# Designing a nanobody against ClpS

The target is the bacterial ATP-dependent Clp protease adapter protein ClpS: MSSTDLDRSPHFTPNTTLDESPESVSKKPSLYDVIMLNDDYTPMDFVTKILQTIFHLSEFDSQQLMMTIHTEGQGHCGTYSFDVANTKILEVKEAAQKEGHPLQCKLNPAESDDE

The starting nanobody, numbered sequentially rather than by an antibody scheme: QVQLQESGGGLVQAGGSLRLSCAASGRTSGIIFMAWFRQTPGKEREFVAAILLSEGITLYADSVKGRLTISRGNAKNTVSLQMNVLKPDDTAVYYCAANVNTGDKSVRYWGQGTQVTVSS

The predicted pose of the binder on its target:
Amino acid sequence: MSSTDLDRSPHFTPNTTLDESPESVSKKPSLYDVIMLNDDYTPMDFVTKILQTIFHLSEFDSQQLMMTIHTEGQGHCGTYSFDVANTKILEVKEAAQKEGHPLQCKLNPAESDDE
Amino acid sequence: QVQLQESGGGLVQAGGSLRLSCAASGRTSGIIFMAWFRQTPGKEREFVAAILLSEGITLYADSVKGRLTISRGNAKNTVSLQMNVLKPDDTAVYYCAANVNTGDKSVRYWGQGTQVTVSS
């Protein structure tokens, strides 16, 4: 399910040519997945707290994602613009460092057919 | 510091059912969730199902969704895996796991495993 709400901004539609050509194209993806990585040191309740407070997941979804991270090695926290995704990763890093935890996230380009 | 004992494995015909159980003992107060994994020879352990002990929230691998059910058992720190409509591809050693907070780190403990064999 797309996390972007393109119908909120009428000056860009993916399937409609704007009056001007977009050929000065950056190949940068417009959206990025934030992926939280498992480690053997960060407490599970801290992970759940981060998912709720930084990624705004419900308690239910945060608990399921925490278990996914531990059982599969990583989990998808959300999809955002580049600047927002980097802000989220920095917030996780700062919160984890304050508590002394090695918790990390990475960015992956979101390959959307909507491009 | 956590010991896990699986039971309930065995031989069953395709389409049949089995119920696996796992009991945790030792220093169990820090267990956050318990899980089942499975492994066939020559392959890595594959996640099957997990359950959060405090609230009963479950997680399943796509390959088993709708056929296998994890639940909390009657005894404290016990989980079971109800396995229905078994297929030959479900043949594996099934391992119980417990994910535990121990102070400022998390640790996973494993059971010894129980064999499930599904004949065609």
């Amino acid at each position: 399910m797309s996390s972007t709400d393109l119908d909120r901004s009428p000056h860009f539609t993916p399937n409609t040519t704007l009056d001007e050509s977009p050929e000065s194209v950056s190949k940068k993806p417009s959206l990025y997945d934030v992926i939280m990585l498992n480690d053997d040191y960060t407490p599970m309740d801290f992970v759940t707290k981060i998912l709720q407070t930084i990624f705004h997941l419900s308690e239910f979804d945060s608990q399921q994602l925490m278990m996914t991270i531990h059982t599969e090695g990583q989990g998808h926290c959300g999809t955002y613009s580049f600047d927002v995704a980097n802000t989220k990763i920095l917030e996780v890093k700062e919160a984890a460092q304050k508590e002394g935890h090695p918790l990390q996230c990475k960015l992956n380009p979101a390959e959307s057919d909507d491009e | 510091q956590v010991q896990l004992q699986e039971s309930g494995g065995g031989l069953v015909q395709a389409g049949g059912s089995l119920r696996l159980s796992c009991a945790a003992s030792g220093r169990t107060s820090g267990i956050i969730f318990m899980a089942w994994f499975r492994q066939t020879p020559g392959k890595e352990r594959e996640f099957v199902a997990a359950i959060l002990l405090s609230e009963g929230i479950t997680l399943y691998a796509d390959s088993v969704k709708g056929r296998l059910t994890i639940s909390r058992g009657n005894a404290k720190n016990t989980v079971s895996l109800q396995m229905n409509v078994l297929k030959p591809d479900d043949t594996a050693v099934y391992y119980c796991a417990a994910n535990v907070n121990t102070g400022d780190k998390s640790v996973r403990y494993w059971g010894q495993g129980t064999q499930v064999t599904v004949s065609s």

All structures and effects on binding described here come from computer prediction, not measurement.

## Round 1: R108K

Is the R108K variant predicted to bind more strongly than the starting nanobody?

Yes, it appears to. In CDR3, both arginine and lysine hydrogen-bond to the backbone of target His70 and carry a positive charge, so the contacts do not explain the gain. This variant becomes the reference, the best design so far, on which further mutations are made.

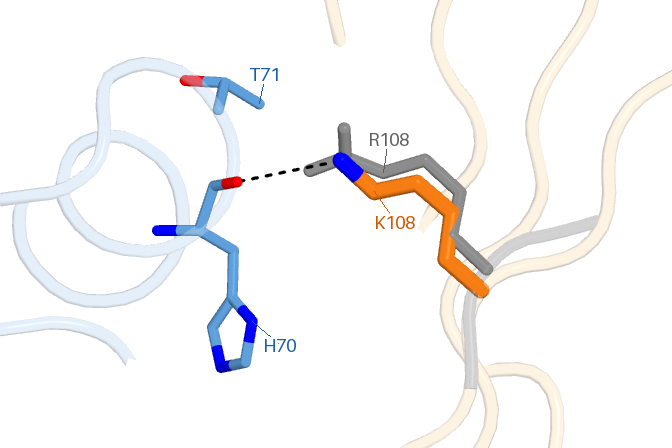
R108K beside target His70 and Thr71, with the old side chain gray, the new one orange and target residues blue. Only one of the repeated predictions is pictured each time, with dashes for its possible hydrogen bonds; the text follows the consensus of the predictions, so the two can differ.

## Round 2: I57M

What would you expect if I57M were applied to CDR2?

Expect weaker binding, probably. Like isoleucine, methionine rests against target Phe60, Gln63, Gln64 and Met67, but binder Thr58 loses its backbone hydrogen bond to target Gln64. The longer, more flexible side chain may unsettle the loop.

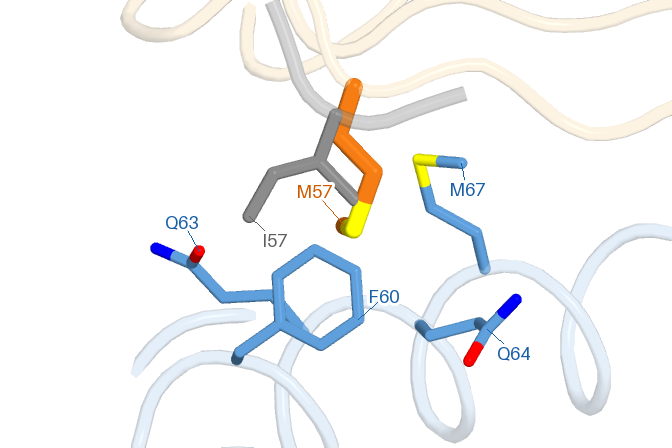
I57M with target Phe60, Gln63, Gln64 and Met67.

## Round 3: V100D

Would V100D, in CDR3, bind better or worse than the reference?

Far worse, by prediction. Valine only grazes target Met44, yet with aspartate the nanobody has no reliably modelled position on the target. A charge beside this hydrophobic residue may be costly, or valine may help shape the loop.

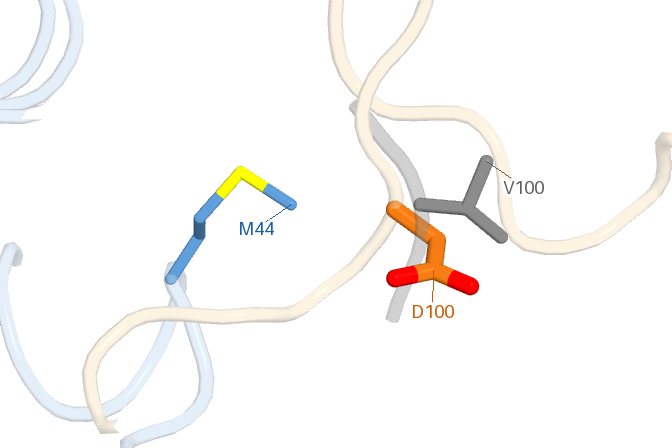
V100D, superimposed on the earlier design's pose, near target Met44.

## Round 4: S106F

If the reference acquires S106F in CDR3, which way does predicted binding move?

Downward, most likely. Serine makes a backbone-to-backbone hydrogen bond with target Tyr41; phenylalanine bonds instead with Asp40 and leans on Met44. Meanwhile, binder Asn99 loses its packing on target Met44, binder Asn101 its hydrogen bond to that residue's backbone, and binder Phe33 its contact with target Met66. The ring seems to displace useful neighbors.

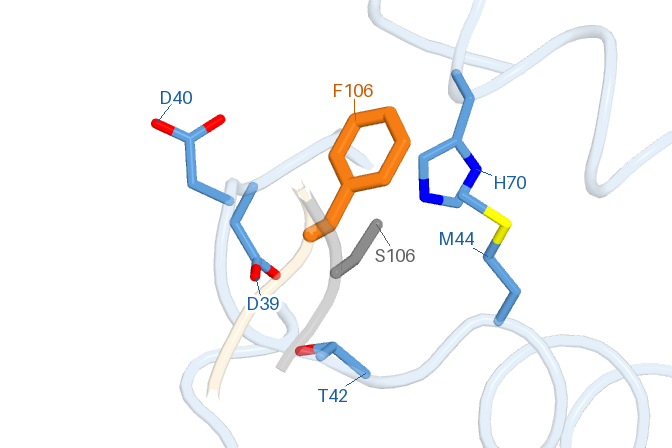
S106F with target Asp39, Asp40, Thr42, Met44 and His70.

## Round 5: I32L

Is the nanobody predicted to be a worse binder after I32L?

Yes, it is. Both side chains lie against target Met44 from CDR1, so the contacts give no clear reason. Branching close to the backbone, which leucine lacks, may suit this site.

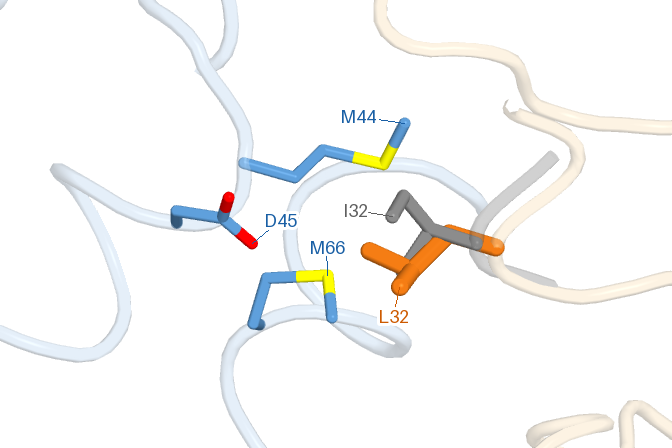
I32L with target Met44, Asp45 and Met66.

## Round 6: I32V and I57V

Is the variant with I32V and I57V predicted to bind more strongly?

Yes, it appears to, and both mutations join the reference. Val32 keeps the contact with target Met44. Val57 retains target Phe60 and Met67 but, in this model, gives up Gln63 and Gln64. Smaller side chains with the same branching may fit more easily, though neither mutation can be credited alone.

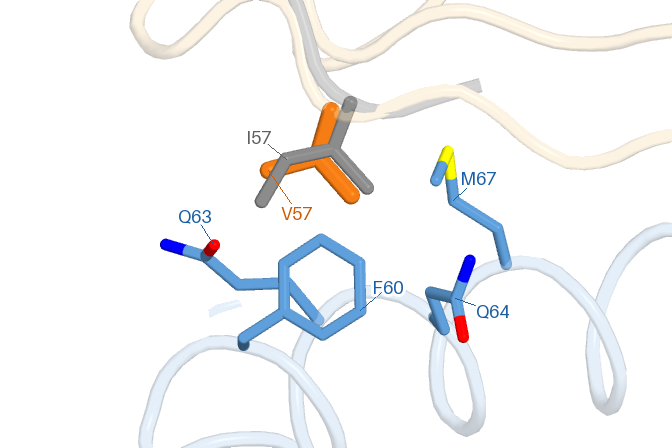
I57V with target Phe60, Gln63, Gln64 and Met67.

## Round 7: N99F

What would you expect from N99F in CDR3?

Expect stronger binding, probably. Asparagine packs only against target Met44, whereas phenylalanine also reaches His70 and Thr71. The ring plausibly extends the hydrophobic surface that binder Phe33 lays over those same residues. The reference now includes N99F.

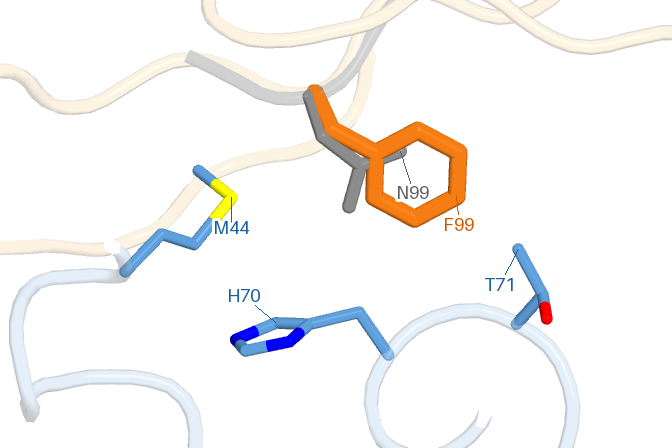
N99F with target Met44, His70 and Thr71.

## Round 8: V57K

Would V57K bind better or worse than the reference?

Worse; predicted binding drops. In the reference, valine touches target Phe60, Gln63 and Met67, but lysine keeps only Phe60. A charged side chain probably suits this hydrophobic patch poorly. Binder Lys108 gains a salt bridge to target Asp40, and binder Ser106 a backbone hydrogen bond to target Tyr41, without making up the loss.

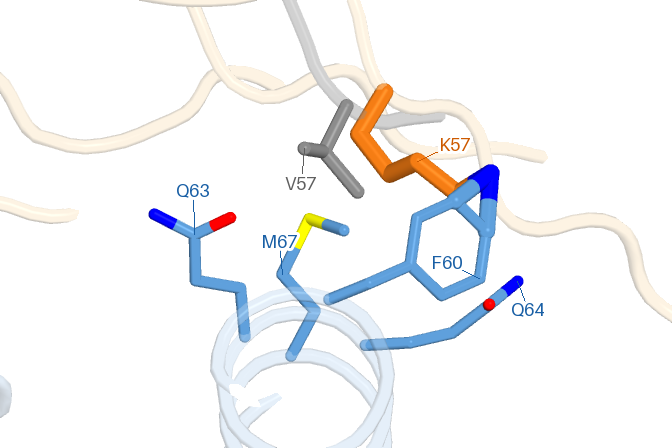
V57K with target Phe60, Gln63, Gln64 and Met67.

## Round 9: F33Y

If CDR1 acquires F33Y, which way does predicted binding move?

Sharply downward. Phenylalanine nestles among target Met44, Met66, Met67, His70 and Thr71, and tyrosine keeps all but Met66. Its added hydroxyl may lack room or a hydrogen-bond partner in this largely nonpolar site.

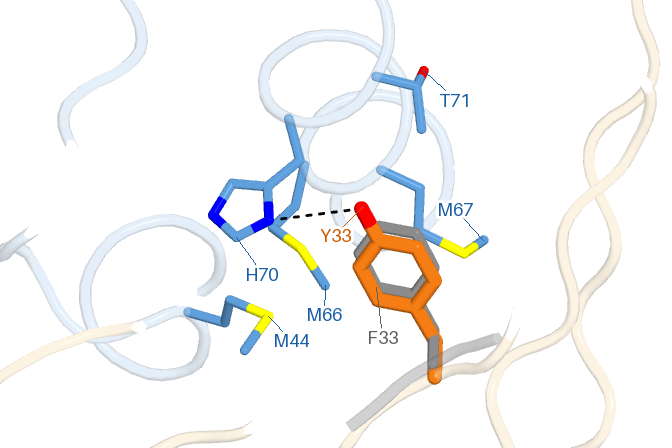
F33Y with target Met44, Met66, Met67, His70 and Thr71.

## Round 10: L59V

Is the nanobody predicted to be a worse binder after L59V in CDR2?

No, it comes out about the same, and the reference keeps leucine. Valine trades a contact with target Thr68 for one with Gln64 while staying on Met67, which may be the partner that matters most.

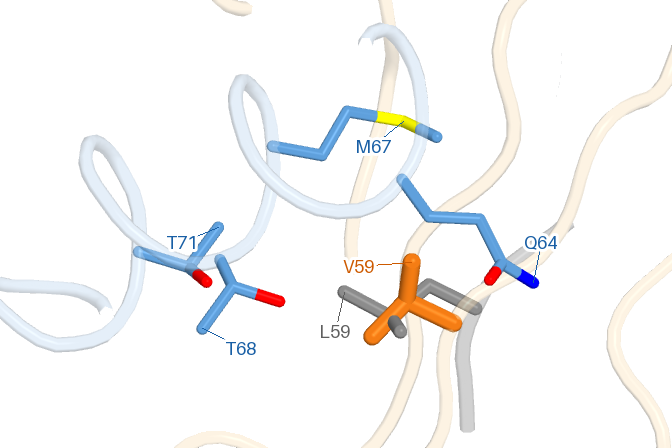
L59V with target Gln64, Met67, Thr68 and Thr71.

## Round 11: F33L

Is the F33L variant predicted to bind more strongly?

No, it appears far weaker. Leucine retains target Met67 but loses Met44, Met66, His70 and Thr71. Taken with the tyrosine result, this suggests that the site needs both the reach of a ring and a nonpolar tip.

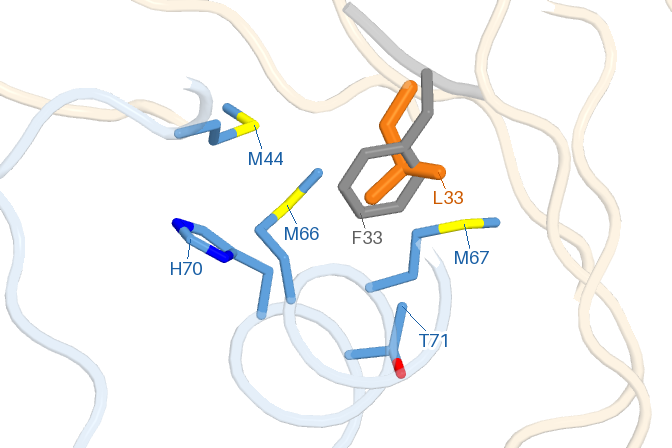
F33L with target Met44, Met66, Met67, His70 and Thr71.

## Round 12: L52W

What would you expect from L52W in CDR2?

Expect weaker binding, most likely. Tryptophan keeps leucine's contacts with target Gln63 and Met67 and adds Thr48 and Met66. However, binder Ser106 loses its hydrogen bond to the backbone of target Thr42, so the bulky ring may shift how the whole nanobody sits.

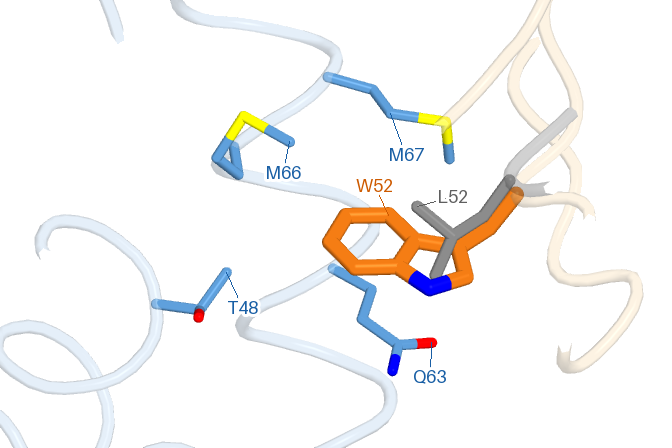
L52W with target Thr48, Gln63, Met66 and Met67.

## Round 13: V32L and S106R

Would V32L together with S106R bind better or worse than the reference?

Worse, the prediction says. Leu32 stays on target Met44. Arg106 keeps serine's hydrogen bonds to the target backbone at Asp40 and Thr42, adds others to Asn38, His70 and the Asp39 backbone, and packs against His70. The contacts do not explain the drop. Leu32 also fared poorly in round 5, but the two effects cannot be separated here.

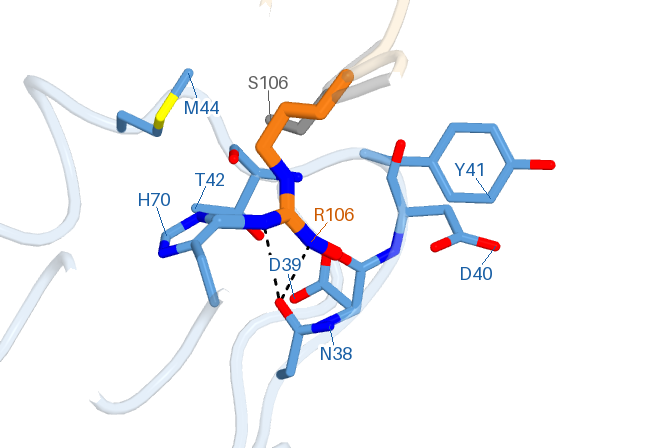
S106R with target Asn38, Asp39, Asp40, Tyr41, Thr42, Met44 and His70.

## Round 14: L59F

If the reference acquires L59F, which way does predicted binding move?

Far downward. Phenylalanine keeps target Thr68 and reaches Glu72 but leaves Met67, which both leucine and valine touch. The ring may be too large to settle there. A new hydrogen bond from binder Glu55 to target Gln63 does not compensate.

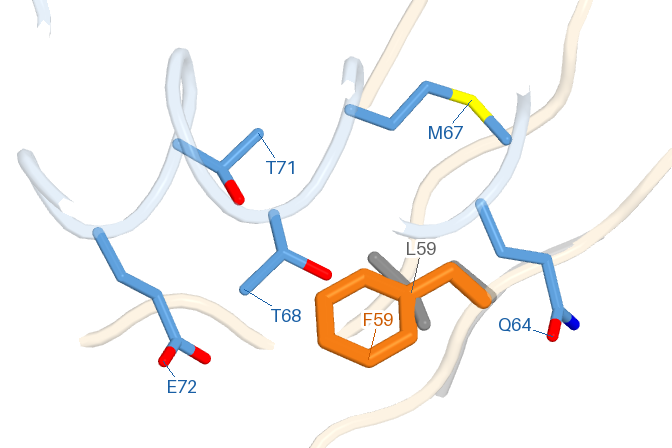
L59F with target Gln64, Met67, Thr68, Thr71 and Glu72.

## Round 15: I51S and F99P

Is the nanobody predicted to be a worse binder after I51S and F99P?

Yes, much worse. In CDR2, position 51 only brushes target Met67 with either side chain. Pro99 keeps target Met44 but loses His70 and Thr71, and binder Ser106 no longer bonds to the target Thr42 backbone. Proline may distort CDR3 and serine may weaken the nanobody's own packing, so either could be responsible.

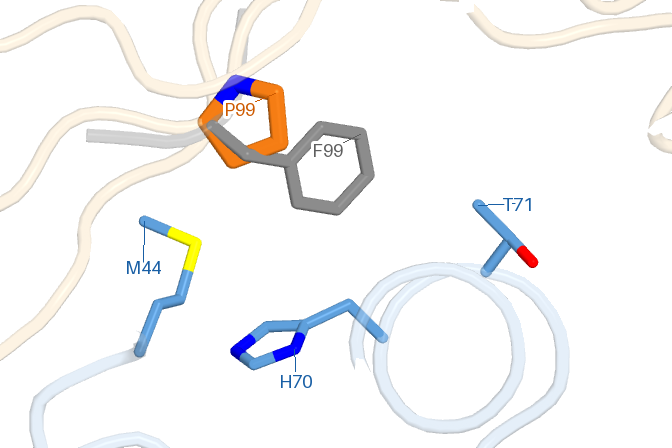
F99P with target Met44, His70 and Thr71.

## Round 16: A50F

Is the A50F variant predicted to bind more strongly?

No, it appears far weaker. From CDR2, alanine just skims target Met67, while phenylalanine presses on Met67 and Thr71, and binder Glu55 gains a hydrogen bond to target Gln63. Binder Phe33 already covers Met67 and Thr71, so another ring may overcrowd the site.

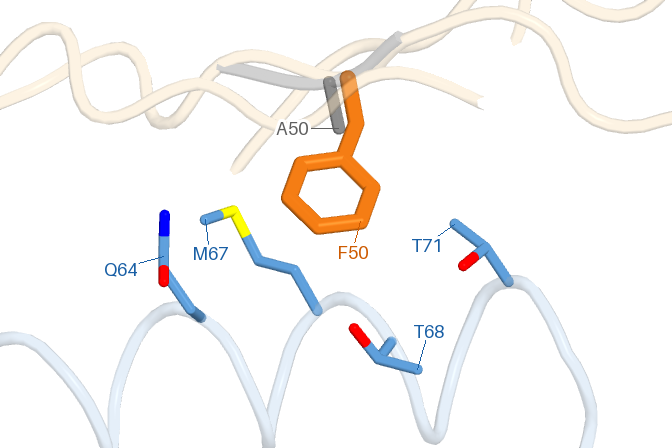
A50F with target Gln64, Met67, Thr68 and Thr71.

## The best design

The best design overall carries I32V, I57V, N99F and R108K: QVQLQESGGGLVQAGGSLRLSCAASGRTSGIVFMAWFRQTPGKEREFVAAILLSEGVTLYADSVKGRLTISRGNAKNTVSLQMNVLKPDDTAVYYCAAFVNTGDKSVKYWGQGTQVTVSS

It is predicted to bind far better than the starting nanobody, and its interface is modelled with confidence.

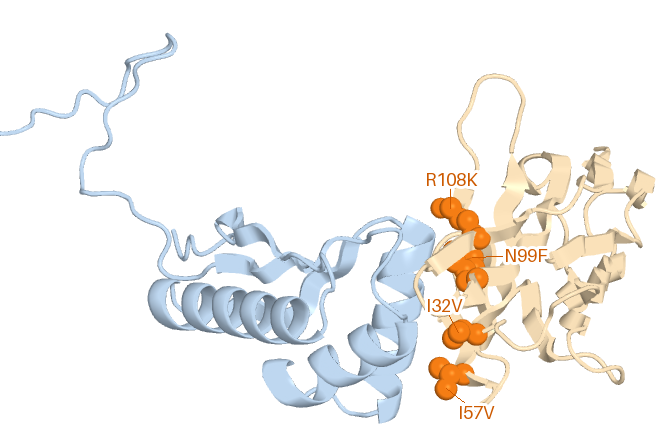
The final complex, with the target pale blue, the binder pale orange and side chains that differ from the start as orange spheres.

## What ClpS wants from a binder

The predictions favor close hydrophobic packing over the target's helical patch of Met44, Met66, Met67, His70 and Thr71. Binder Phe33 spans this patch and Phe99 reinforces it, while framework Phe37 and Phe47 rest on target Thr71.

Around these rings, the models prefer modest aliphatic side chains on the binder: valine at 32 and 57 (tested together), leucine at 52, and leucine or valine at 59, with alanine kept at 50 and valine at 100. In CDR3, they favor keeping Asn101 and Ser106, which hydrogen-bond to the target backbone at Asp40, Thr42 and Met44, and they prefer lysine to arginine at 108.

The predictions argue against tyrosine or leucine at binder position 33, leucine at 32, methionine or lysine at 57, aspartate at 100, and bulky rings at 50, 52, 59 or 106. Extra contacts alone do not ensure stronger predicted binding, especially when they cost interactions elsewhere.